# Reading a designed interface: a minibinder on a thioredoxin-like domain

The surface that this binder covers is a patch where the ends of helices and the neighboring loops of the target come together. It mixes greasy side chains with small polar ones, exposed backbone and a few charges. The target is a thioredoxin-like fold domain-containing protein from an Anaerolineae bacterium, and the sequence used may be one domain of it. The binder is a 94-residue minibinder. All structures and outcomes described here were computed, not measured in a laboratory.

Target sequence: MLQVKVLGSGCPNCKRLEAETRAALDAAHIAYELEKVTDFDQIAAFGVLSTPGLVMNGKVVSSGKIPARSRITEWAKEIEAVTE

Starting binder sequence: SEEEEEDSEMPEADIVEDMYEALEEEDFSEAMYRALRRALRRYRAMPIKRIRKRKALLMINDAMMYELDENGLEYDDEVHEFFEAMARRIMRRR

Here is the predicted structure of the unmutated complex.
């Protein structure tokens, strides 16, 4: 099961990223759990300088942008392939 | 070494000053300038004297996104590239 984290304080772009990520993974039929990380100390521990951040199985795949759904799906599939 | 980023502490006023200086060098619209400057003012009003660089940059980034949204402005690639470049510069500062 893919472990997804959305990093951000709940800003509008952070909410948009969550929605786009859920839509992409749902459409691709990828099983996932999604957690929102809103504490700035915890967010900083991931090593990002900007939000929103997208993390899959502990790996930061994007920060500071809202990636296209196709990119989100691509990253999820690549990460699942490594963790088989 | 000299290009390595360090998440050290520094006075928040120094980070904000660096951001103001960098902002003055950019060719943003007047509305964007006003919103970004207000974001820096909003951040500086917080009771934080010394802060780890990465946390400060994340909080400033959050303030910028908030102010742009409040003013109907988009946090676009130009703003992101500005912030990212300055953030990396601050992370390398000793």
């Amino acid at each position: 099961m893919l472990q997804v984290k959305v990093l951000g304080s709940g800003c509008p772009n952070c909410k948009r990223l969550e929605a786009e990520t859920r839509a992409a993974l749902d459409a691709a039929h990828i099983a996932y759990e999604l957690e929102k990380v809103t504490d700035f100390d915890q967010i900083a521990a991931f090593g990002v300088l900007s939000t929103p951040g997208l993390v899959m199985n502990g790996k930061v795949v994007s920060s500071g942008k809202i990636p296209a759904r196709s990119r989100i799906t691509e990253w999820a599939k690549e990460i699942e392939a490594v963790t088989e | 070494s000299e290009e390595e980023e360090e998440d050290s502490e520094m006075p928040e006023a120094d980070i904000v000053e660096d951001m103001y200086e960098a902002l003055e060098e950019e060719d943003f619209s007047e509305a964007m300038y006003r919103a970004l400057r207000r974001a820096l003012r909003r951040y500086r009003a917080m009771p934080i004297k010394r802060i780890r660089k990465r946390k400060a940059l994340l909080m400033i980034n959050d303030a910028m996104m908030y102010e742009l949204d409040e003013n109907g402005l988009e946090y676009d690639d130009e703003v992101h590239e500005f912030f990212e470049a300055m953030a990396r510069r601050i992370m390398r500062r000793r």

On the target, the patch includes P12, N13, F40, D41, I43 and A44 from helices, and S9, C11, G47, V48, L49, S50, T51, G64 and K65 from loops. The binder met it with two of its helices, the third and the fourth.

In the starting model, helix 3 did much of the work. R54 lay along the target's A44, G47, V48 and L49 and hydrogen-bonded to the backbone of G47. K55 paired its positive charge with D41 and touched F40. L58 filled a largely greasy area formed by F40, I43, A44, V48, L49 and S50, and N61 hydrogen-bonded to the backbone of T51. M59, D62, M65 and D69 completed that side, reaching F40, S9, C11, N13, T51 and P12 between them.

Helix 4 added a salt bridge from D77 to K65, a hydrogen bond from H80 to the backbone of G64, and contacts from F83, A87 and M91 to S50 and L49. This design was the first incumbent, the version against which each variant was compared.

## 1. D69Q and F83L

The first variant carried D69Q on binder helix 3 and F83L on helix 4. With both put into the binder, predicted affinity for the target fell sharply, and the incumbent stayed in place. D69 had rested against the target's P12, and Q69 still did. F83 had covered S50, whereas L83 made no lasting contact with the target. M65 also lost T51, and H80 lost K65. The loss of the aromatic ring at 83 may have mattered, since the smaller leucine left S50 uncovered, but the two substitutions were not separated.

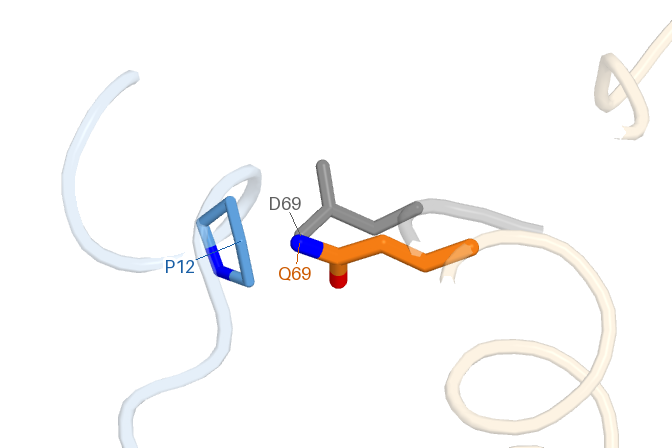
Close-up of D69Q, with the old side chain in gray, the new one in orange and the target's P12 in blue. Only one of the repeated predictions is pictured each time, with dashes for its possible hydrogen bonds; some don't hold up in repeat predictions, and the text doesn't count them.

## 2. K55L and L58F

Two neighbors on binder helix 3 changed here: K55L and L58F. The verdict for this entry was a severely impaired binder, as predicted, so neither substitution was carried forward. In the incumbent, K55 formed a salt bridge with the target's D41 and touched F40, while L58 sat among F40, I43, A44, V48, L49 and S50. The variant's placement on the target was too uncertain for its new contacts to be read. Leucine cannot pair with D41, and phenylalanine is bulkier than the leucine it replaced, so either change could have contributed.

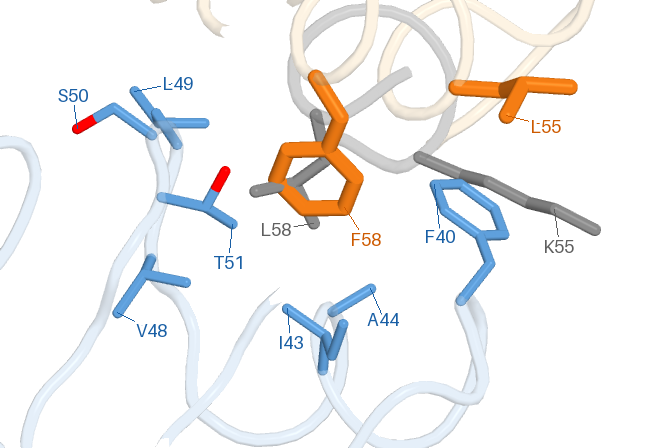
Close-up of L58F and K55L, with the target's F40, I43, A44, V48, L49, S50 and T51.

## 3. F83K and A87G

This variant placed F83K and A87G on binder helix 4. With both applied, contact with the target was predicted to weaken greatly, and the incumbent was kept. F83 had covered the target's S50; K83 only grazed S50, T51 and G64. A87 had touched L49, and G87, with no side chain beyond hydrogen, kept just a trace of that contact. N61 gained a hydrogen bond to T51, but M65 lost C11 and T51, and H80 lost G64. A likely reason is that a flexible charged chain at 83 covered S50 less well than the aromatic ring, though A87G may have added to the damage.

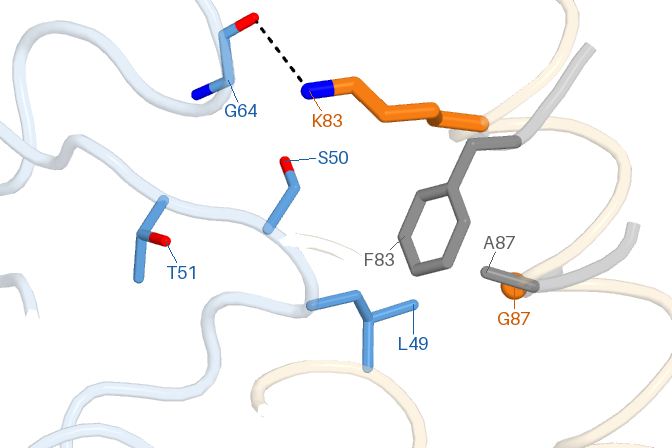
Close-up of F83K and A87G, with the target's L49, S50, T51 and G64.

## 4. N61Q and A63M

Both substitutions fell on binder helix 3: N61Q at the interface and A63M at a position with no lasting target contact. Putting them into the binder left predicted affinity about the same, and the incumbent was retained. N61 had touched the target's S50 and hydrogen-bonded to the backbone of T51. Q61 kept both interactions, then added contact with T51 and a second hydrogen bond to it. M63 still did not reach the target. Elsewhere, L58 lost V48 and M65 lost T51. The longer amide probably reached more of T51, but these losses may have offset the gain.

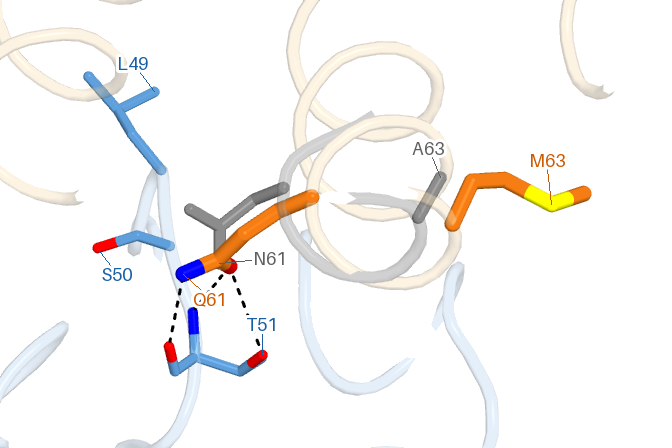
Close-up of N61Q and A63M, with the target's L49, S50 and T51.

## 5. M65L and H80D

Here M65L changed binder helix 3 and H80D changed helix 4. The verdict was an impaired binder by prediction, and the design went back to the incumbent. M65 had lain against the target's C11, N13 and T51, and L65 met the same three residues only faintly. H80 had hydrogen-bonded to the backbone of G64 and covered G64 and K65, but D80 held onto none of this. F83 also lost S50, and A87 lost L49. Aspartate is smaller than histidine and has no ring, which may explain the empty space near G64. The share owed to M65L is unknown.

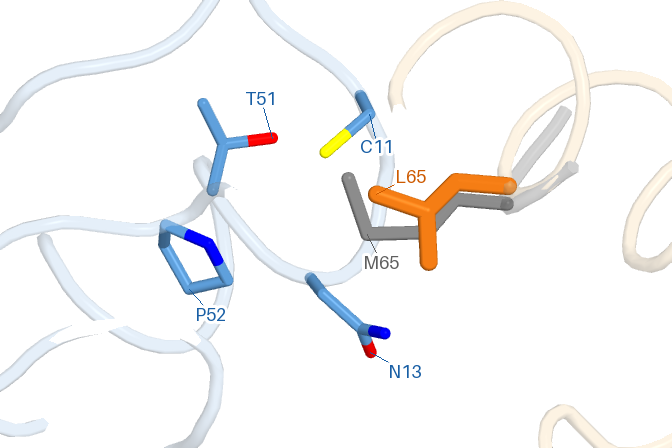
Close-up of M65L, with the target's C11, N13, T51 and P52.

## 6. R54Q and L57M

R54Q and L57M sat near each other on binder helix 3. With these applied, contact with the target was predicted to weaken, and the incumbent was left unchanged. R54 had spanned the target's A44, G47, V48 and L49 while hydrogen-bonding to the backbone of G47. Q54 kept only L49. M57 did improve on L57, turning a slight touch on L49 into a fuller contact, but H80 lost K65. The shorter, uncharged glutamine probably could not replace the arginine's broad coverage, and the gain at 57 did not make up the difference.

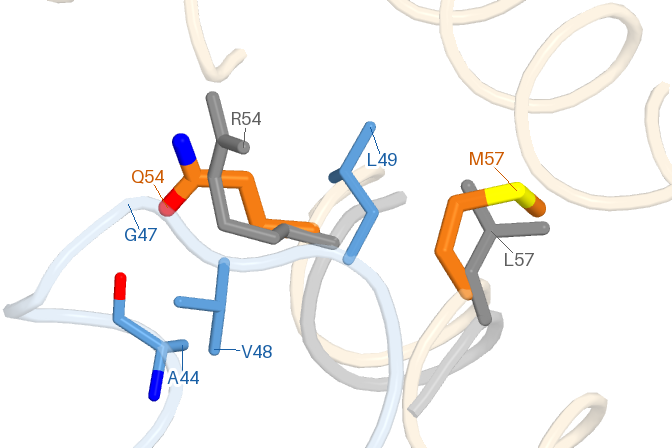
Close-up of R54Q and L57M, with the target's A44, G47, V48 and L49.

## 7. D77T and R88F

This variant combined D77T and R88F, both on binder helix 4. Predicted affinity for the target fell when they were put in, so the incumbent remained the parent. D77 had formed a salt bridge with the target's K65, and T77 made no lasting contact. R88 had only brushed L49, while F88 lay firmly against it. H80 also gave up its contact with K65. Threonine carries no charge to pair with the lysine, which is a plausible cost, and the added greasy contact at L49 did not rescue the pair.

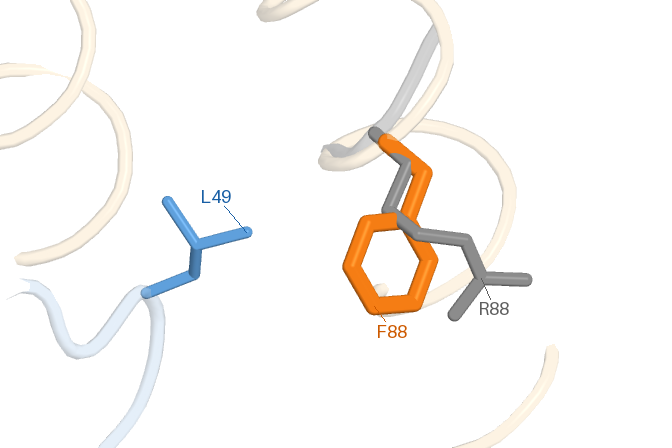
Close-up of R88F, with the target's L49.

## 8. Y75H and D77V

Y75H lay in a binder loop, and D77V at the start of the neighboring stretch of helix 4. The predicted verdict was an impaired binder, and both substitutions were dropped. Y75 had lightly touched the target's N13 and G64; H75 settled against N13 and hydrogen-bonded to it. D77, which had paired with K65, became a valine without lasting target contact. M65 lost C11 and T51, and H80 lost K65. As with threonine at this position, the uncharged side chain gave up the salt bridge, which probably hurt, although Y75H was changed at the same time.

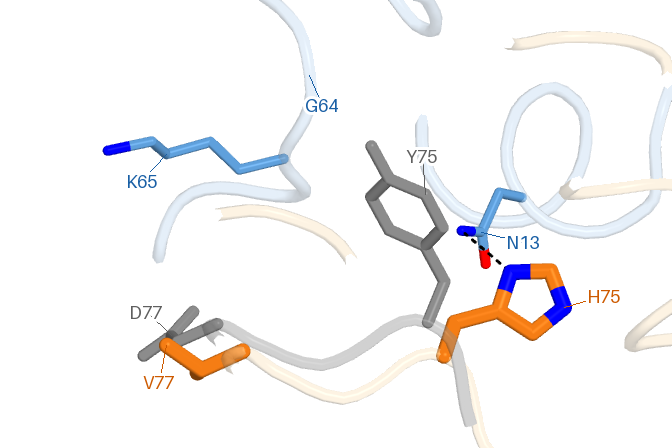
Close-up of Y75H and D77V, with the target's N13, G64 and K65.

## 9. K55N and N61Y

Two polar contact positions on binder helix 3 were altered, K55N and N61Y. Contact with the target was predicted to weaken severely with both in place, and the incumbent stood. Before the change, K55 bridged to the target's D41 and touched F40, while N61 touched S50 and hydrogen-bonded to the backbone of T51. The modelled placement was again too unsure for the new contacts to be described. Asparagine lacks lysine's charge, and tyrosine is much larger than asparagine. Either could have disturbed the fit, but the model does not show which did.

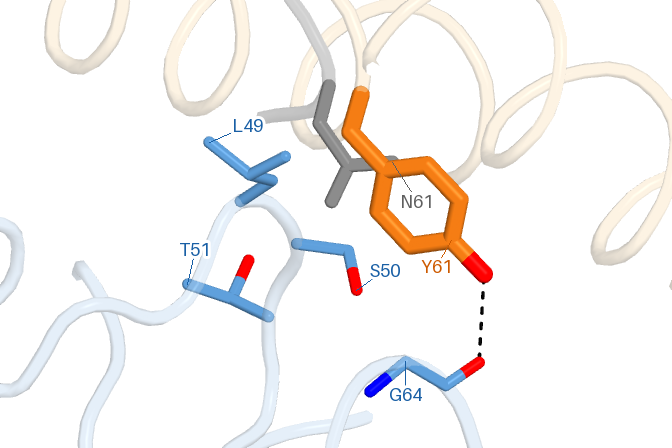
Close-up of N61Y, with the target's L49, S50, T51 and G64.

## 10. N61Q and D69H

N61Q returned, this time with D69H further along binder helix 3. With these in the binder, predicted affinity for the target rose, and the variant became the incumbent, carrying both substitutions forward. Q61 again touched the target's S50 and T51, bonding to T51 and to its backbone. H69 rested against P12, just as D69 had. L58 lost V48 and M65 lost T51, the same losses seen when N61Q was paired with A63M. Histidine brings a ring and removes the aspartate's negative charge, which may suit P12 better. Even so, the listed contacts do not show why this pair did better than the earlier one.

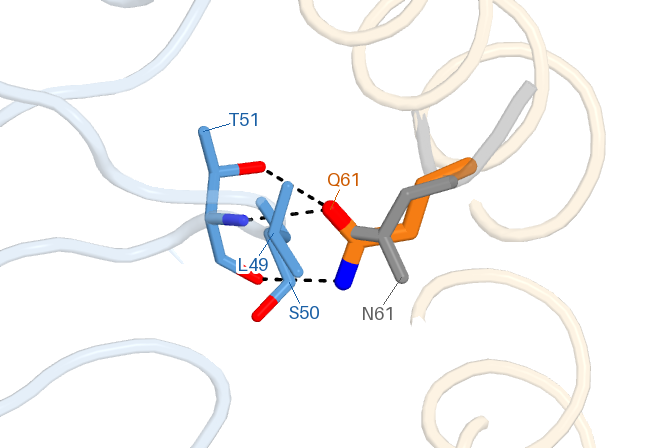
Close-up of N61Q, with the target's L49, S50 and T51.

## 11. R54T and H80Q

R54T on binder helix 3 was joined by H80Q on helix 4. The entry's predicted verdict was an impaired binder, so the incumbent kept R54 and H80. In that incumbent, R54 lay against the target's G47 and L49. T54 made only faint contact with A44, V48 and L49. H80 had bonded to the backbone of G64 and covered G64 and K65, whereas Q80 formed a hydrogen bond with S50 instead. The short threonine probably left much of the arginine's surface uncovered, and the new bond to S50 was not enough to compensate.

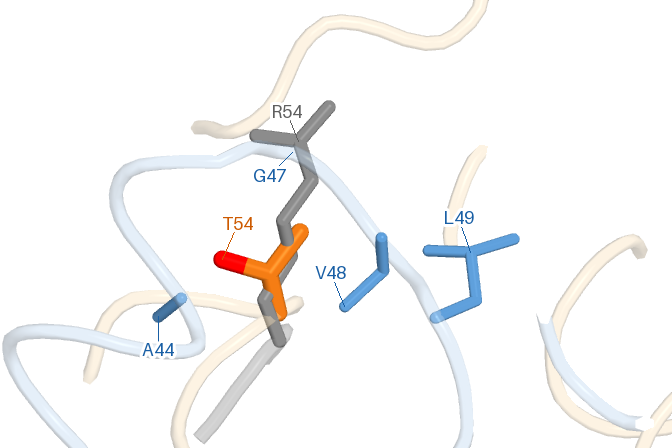
Close-up of R54T, with the target's A44, G47, V48 and L49.

## 12. F83Y and E84M

Adjacent positions on binder helix 4 changed together: F83Y and E84M. With both applied, contact with the target was predicted to strengthen, and the variant replaced the incumbent. Y83 kept the phenylalanine's contact with the target's S50 and added a hydrogen bond to the backbone of L49. E84 had hydrogen-bonded to S50; M84 gave that up and lay against L49. R54 gained V48, while A87 lost L49. A reasonable inference is that tyrosine kept the aromatic ring and added a useful polar group, while methionine suited greasy L49. The pair was tested only together, so the credit is shared.

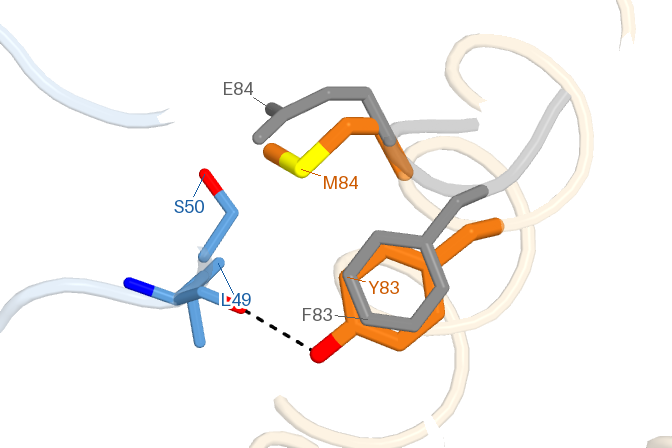
Close-up of F83Y and E84M, with the target's L49 and S50.

## 13. L58M and H80M

L58M was made on binder helix 3 and H80M on helix 4. Predicted affinity for the target dropped a long way with the two in place, and the incumbent was kept. L58 had touched the target's F40, I43, A44, L49 and S50. M58 kept the first three and gained V48, but lost L49 and S50. H80 had rested against G64, and M80 made no lasting contact. Q61 exchanged its bond to T51 for one to S50, and R54 lost V48. Methionine is greasy like leucine, so polarity does not explain the drop; the lost contacts at 58 and 80 are the more likely cause.

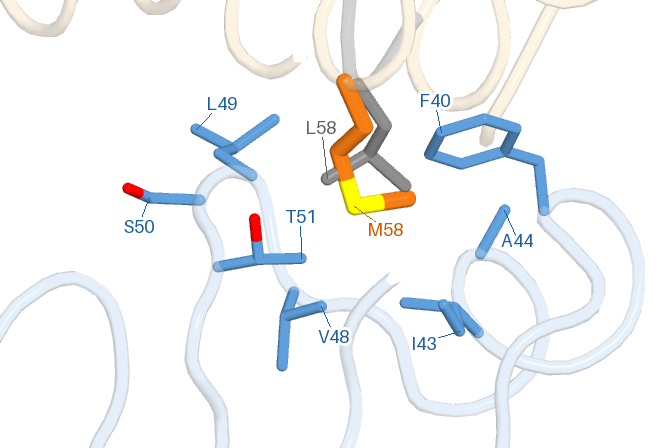
Close-up of L58M, with the target's F40, I43, A44, V48, L49, S50 and T51.

## 14. Q61T and M84Y

This variant shortened one side chain with Q61T, on binder helix 3, and enlarged another with M84Y, on helix 4. The predicted verdict was a badly impaired binder, and neither substitution was adopted. Q61 had touched the target's S50 and made two hydrogen bonds at T51, one of them to the backbone. T61 kept only S50. Y84 held the methionine's contact with L49 and added S50, and L58 regained V48. Threonine was probably too short to keep the bonds at T51, and the extra contacts elsewhere did not offset that loss.

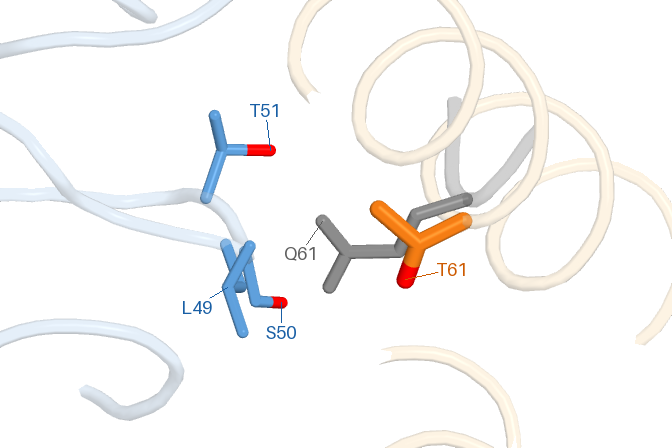
Close-up of Q61T, with the target's L49, S50 and T51.

## 15. R54D and M84R

R54D reversed a charge on binder helix 3, and M84R introduced one on helix 4. Contact with the target was predicted to weaken, which left the incumbent as it was. R54 had covered the target's A44, G47, V48 and L49 and bonded to the backbone of G47; D54 touched A44 alone. M84 had lain against L49, but R84 found no lasting contact. H80 lost G64, and Y83 lost S50. Aspartate is shorter than arginine and opposite in charge, so it probably could not stand in for it, while a charged group was a poor match for greasy L49.

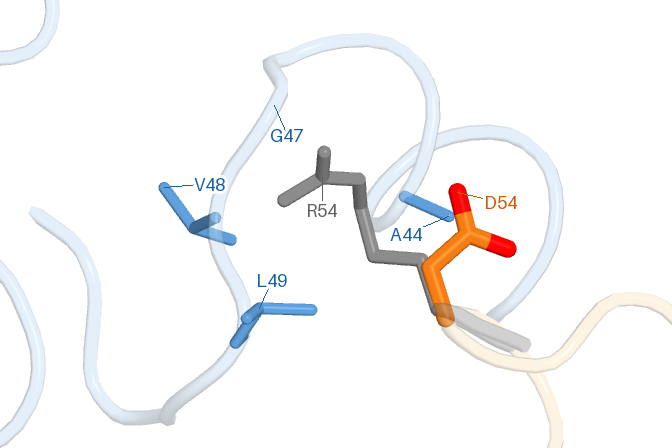
Close-up of R54D, with the target's A44, G47, V48 and L49.

## 16. R54V and H80T

R54V, on binder helix 3, was paired with H80T, on helix 4. Putting them in made predicted affinity for the target fall steeply, and the incumbent was retained. V54 kept the target's A44 and L49 but lost G47, V48 and the bond to the backbone of G47. T80 barely reached G64, which H80 had covered. I51 gained A44, and Q61 traded its bond to T51 for one to S50. Valine is greasy but short and cannot hydrogen-bond through its side chain, a likely reason it did not replace arginine.

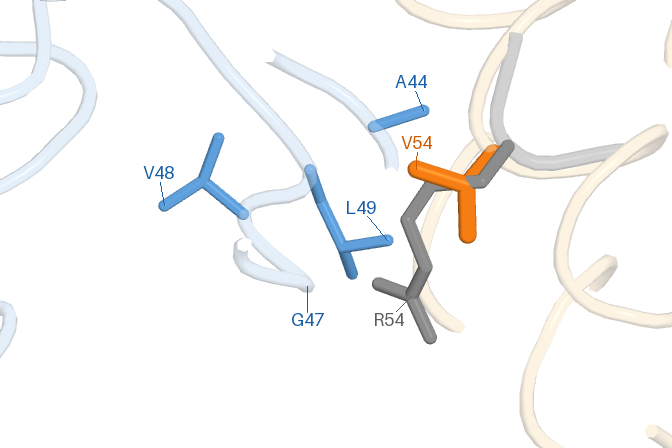
Close-up of R54V, with the target's A44, G47, V48 and L49.

## 17. E12L and R93L

Both substitutions lay away from the modelled interface: E12L on binder helix 1 and R93L in a loop near the chain's end. The predicted verdict was an improved binder, and the variant became the incumbent with both leucines carried forward. Neither E12 nor R93 had a lasting contact with the target, and neither did the leucines that replaced them. No contacts elsewhere were recorded as changing. Each substitution exchanged a charge for a greasy side chain, but the contacts do not explain the gain, nor do they show which of the two was responsible.

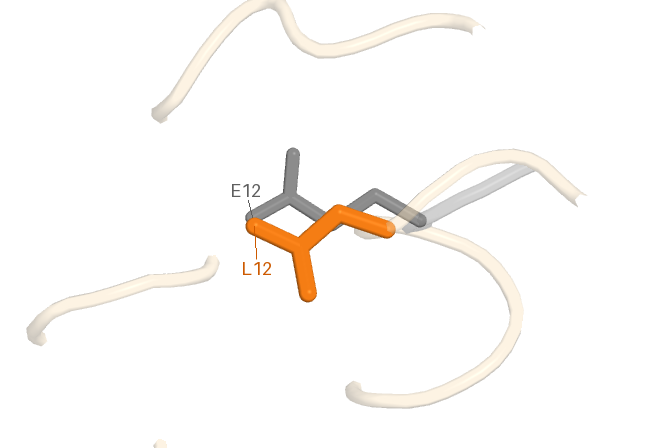
Close-up of E12L, where no target residue lies close enough to be drawn.

## 18. K55R and M84E

K55R swapped one positive side chain for another on binder helix 3, while M84E put a negative one on helix 4. With both applied, contact with the target was predicted to weaken, and the incumbent was not replaced. R55 kept the salt bridge to the target's D41 but lost F40. M84 had lain against L49, and E84 only grazed S50. A87 regained L49. A charged group in place of methionine probably suited greasy L49 poorly, and the lost contact with F40 may also have counted.

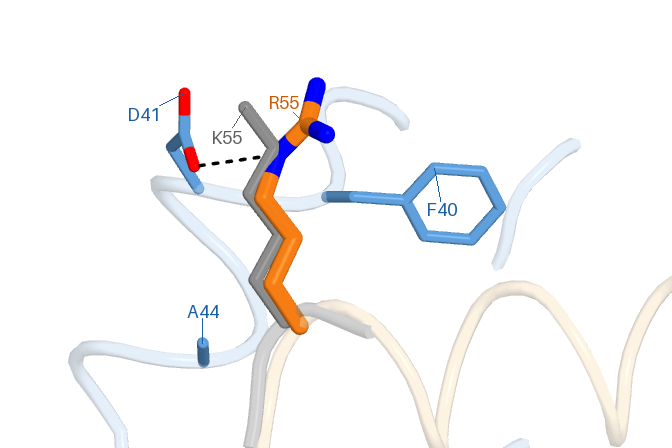
Close-up of K55R, with the target's F40, D41 and A44.

## 19. K55R and M91L

K55R appeared again on binder helix 3, now with M91L on helix 4. Predicted affinity for the target fell by a large margin, and the incumbent held. This time R55 kept everything that K55 had: the salt bridge to the target's D41 and the contacts with both D41 and F40. M91 had rested against L49, while L91 touched it only slightly. R54 gained a hydrogen bond to the backbone of V48 but lost L49. The thinner coverage of L49 is a possible reason, though these modest changes do not fully account for so large a drop.

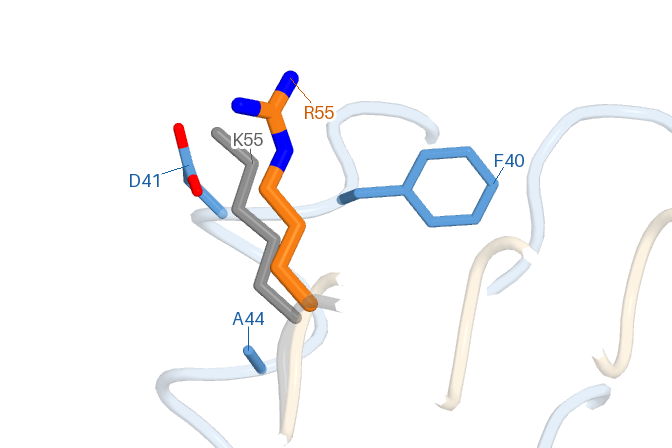
Close-up of K55R, with the target's F40, D41 and A44.

## The design that came out ahead

The best design overall was the variant with E12L and R93L, built on the earlier gains. It differed from the starting binder by N61Q, D69H, F83Y, E84M, E12L and R93L, and it was predicted to bind far better than the start. Its interface was modelled with confidence.

Final binder sequence: SEEEEEDSEMPLADIVEDMYEALEEEDFSEAMYRALRRALRRYRAMPIKRIRKRKALLMIQDAMMYELHENGLEYDDEVHEFYMAMARRIMRLR

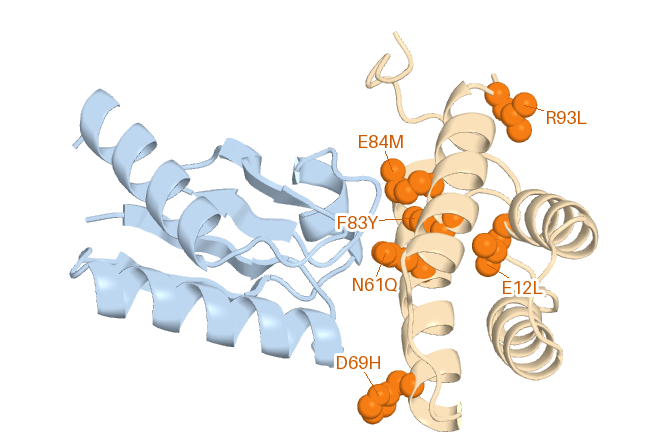
The whole final complex, with the target in pale blue, the binder in pale orange and the side chains that differ from the start as orange spheres.

## What this target wants from a binder

The predictions favor a long, positively charged side chain at binder position 54, able to span the target's A44 to L49 and bond to the backbone of G47. Glutamine, threonine, aspartate and valine all fared worse there, though always alongside another change. At 55 they favor keeping lysine beside D41 and F40. Leucine, asparagine and arginine all appeared in losing pairs, and arginine did so even with its salt bridge intact, so charge alone may not be enough.

Position 58 favors leucine against the greasy area around F40, I43 and A44; phenylalanine and methionine both came with large predicted losses. At 61, glutamine suits S50 and T51, having appeared in one neutral and one improved variant, while tyrosine and threonine are better avoided. Histidine at 69 came with a gain and glutamine with a loss, but contact with P12 looked the same in both, so that lesson is tentative.

On helix 4, an acid at 77 to pair with K65 and a histidine at 80 beside G64 are the safer choices. Position 83 favors an aromatic ring, with tyrosine adding a bond to the backbone of L49. Next to it, 84 favors greasy methionine; arginine, glutamate and even tyrosine all appeared in weaker variants. Methionines at 65 and 91 also look worth keeping, although each was tested only once, and with a partner.

Above all, the predictions advise against short or wrongly charged side chains where a long one already spans the surface, and against trading broad coverage for a single new hydrogen bond. The gain that came with E12L and R93L is a reminder that contacts do not explain everything. Because the substitutions were made in pairs, each of these preferences would be firmer if tested alone.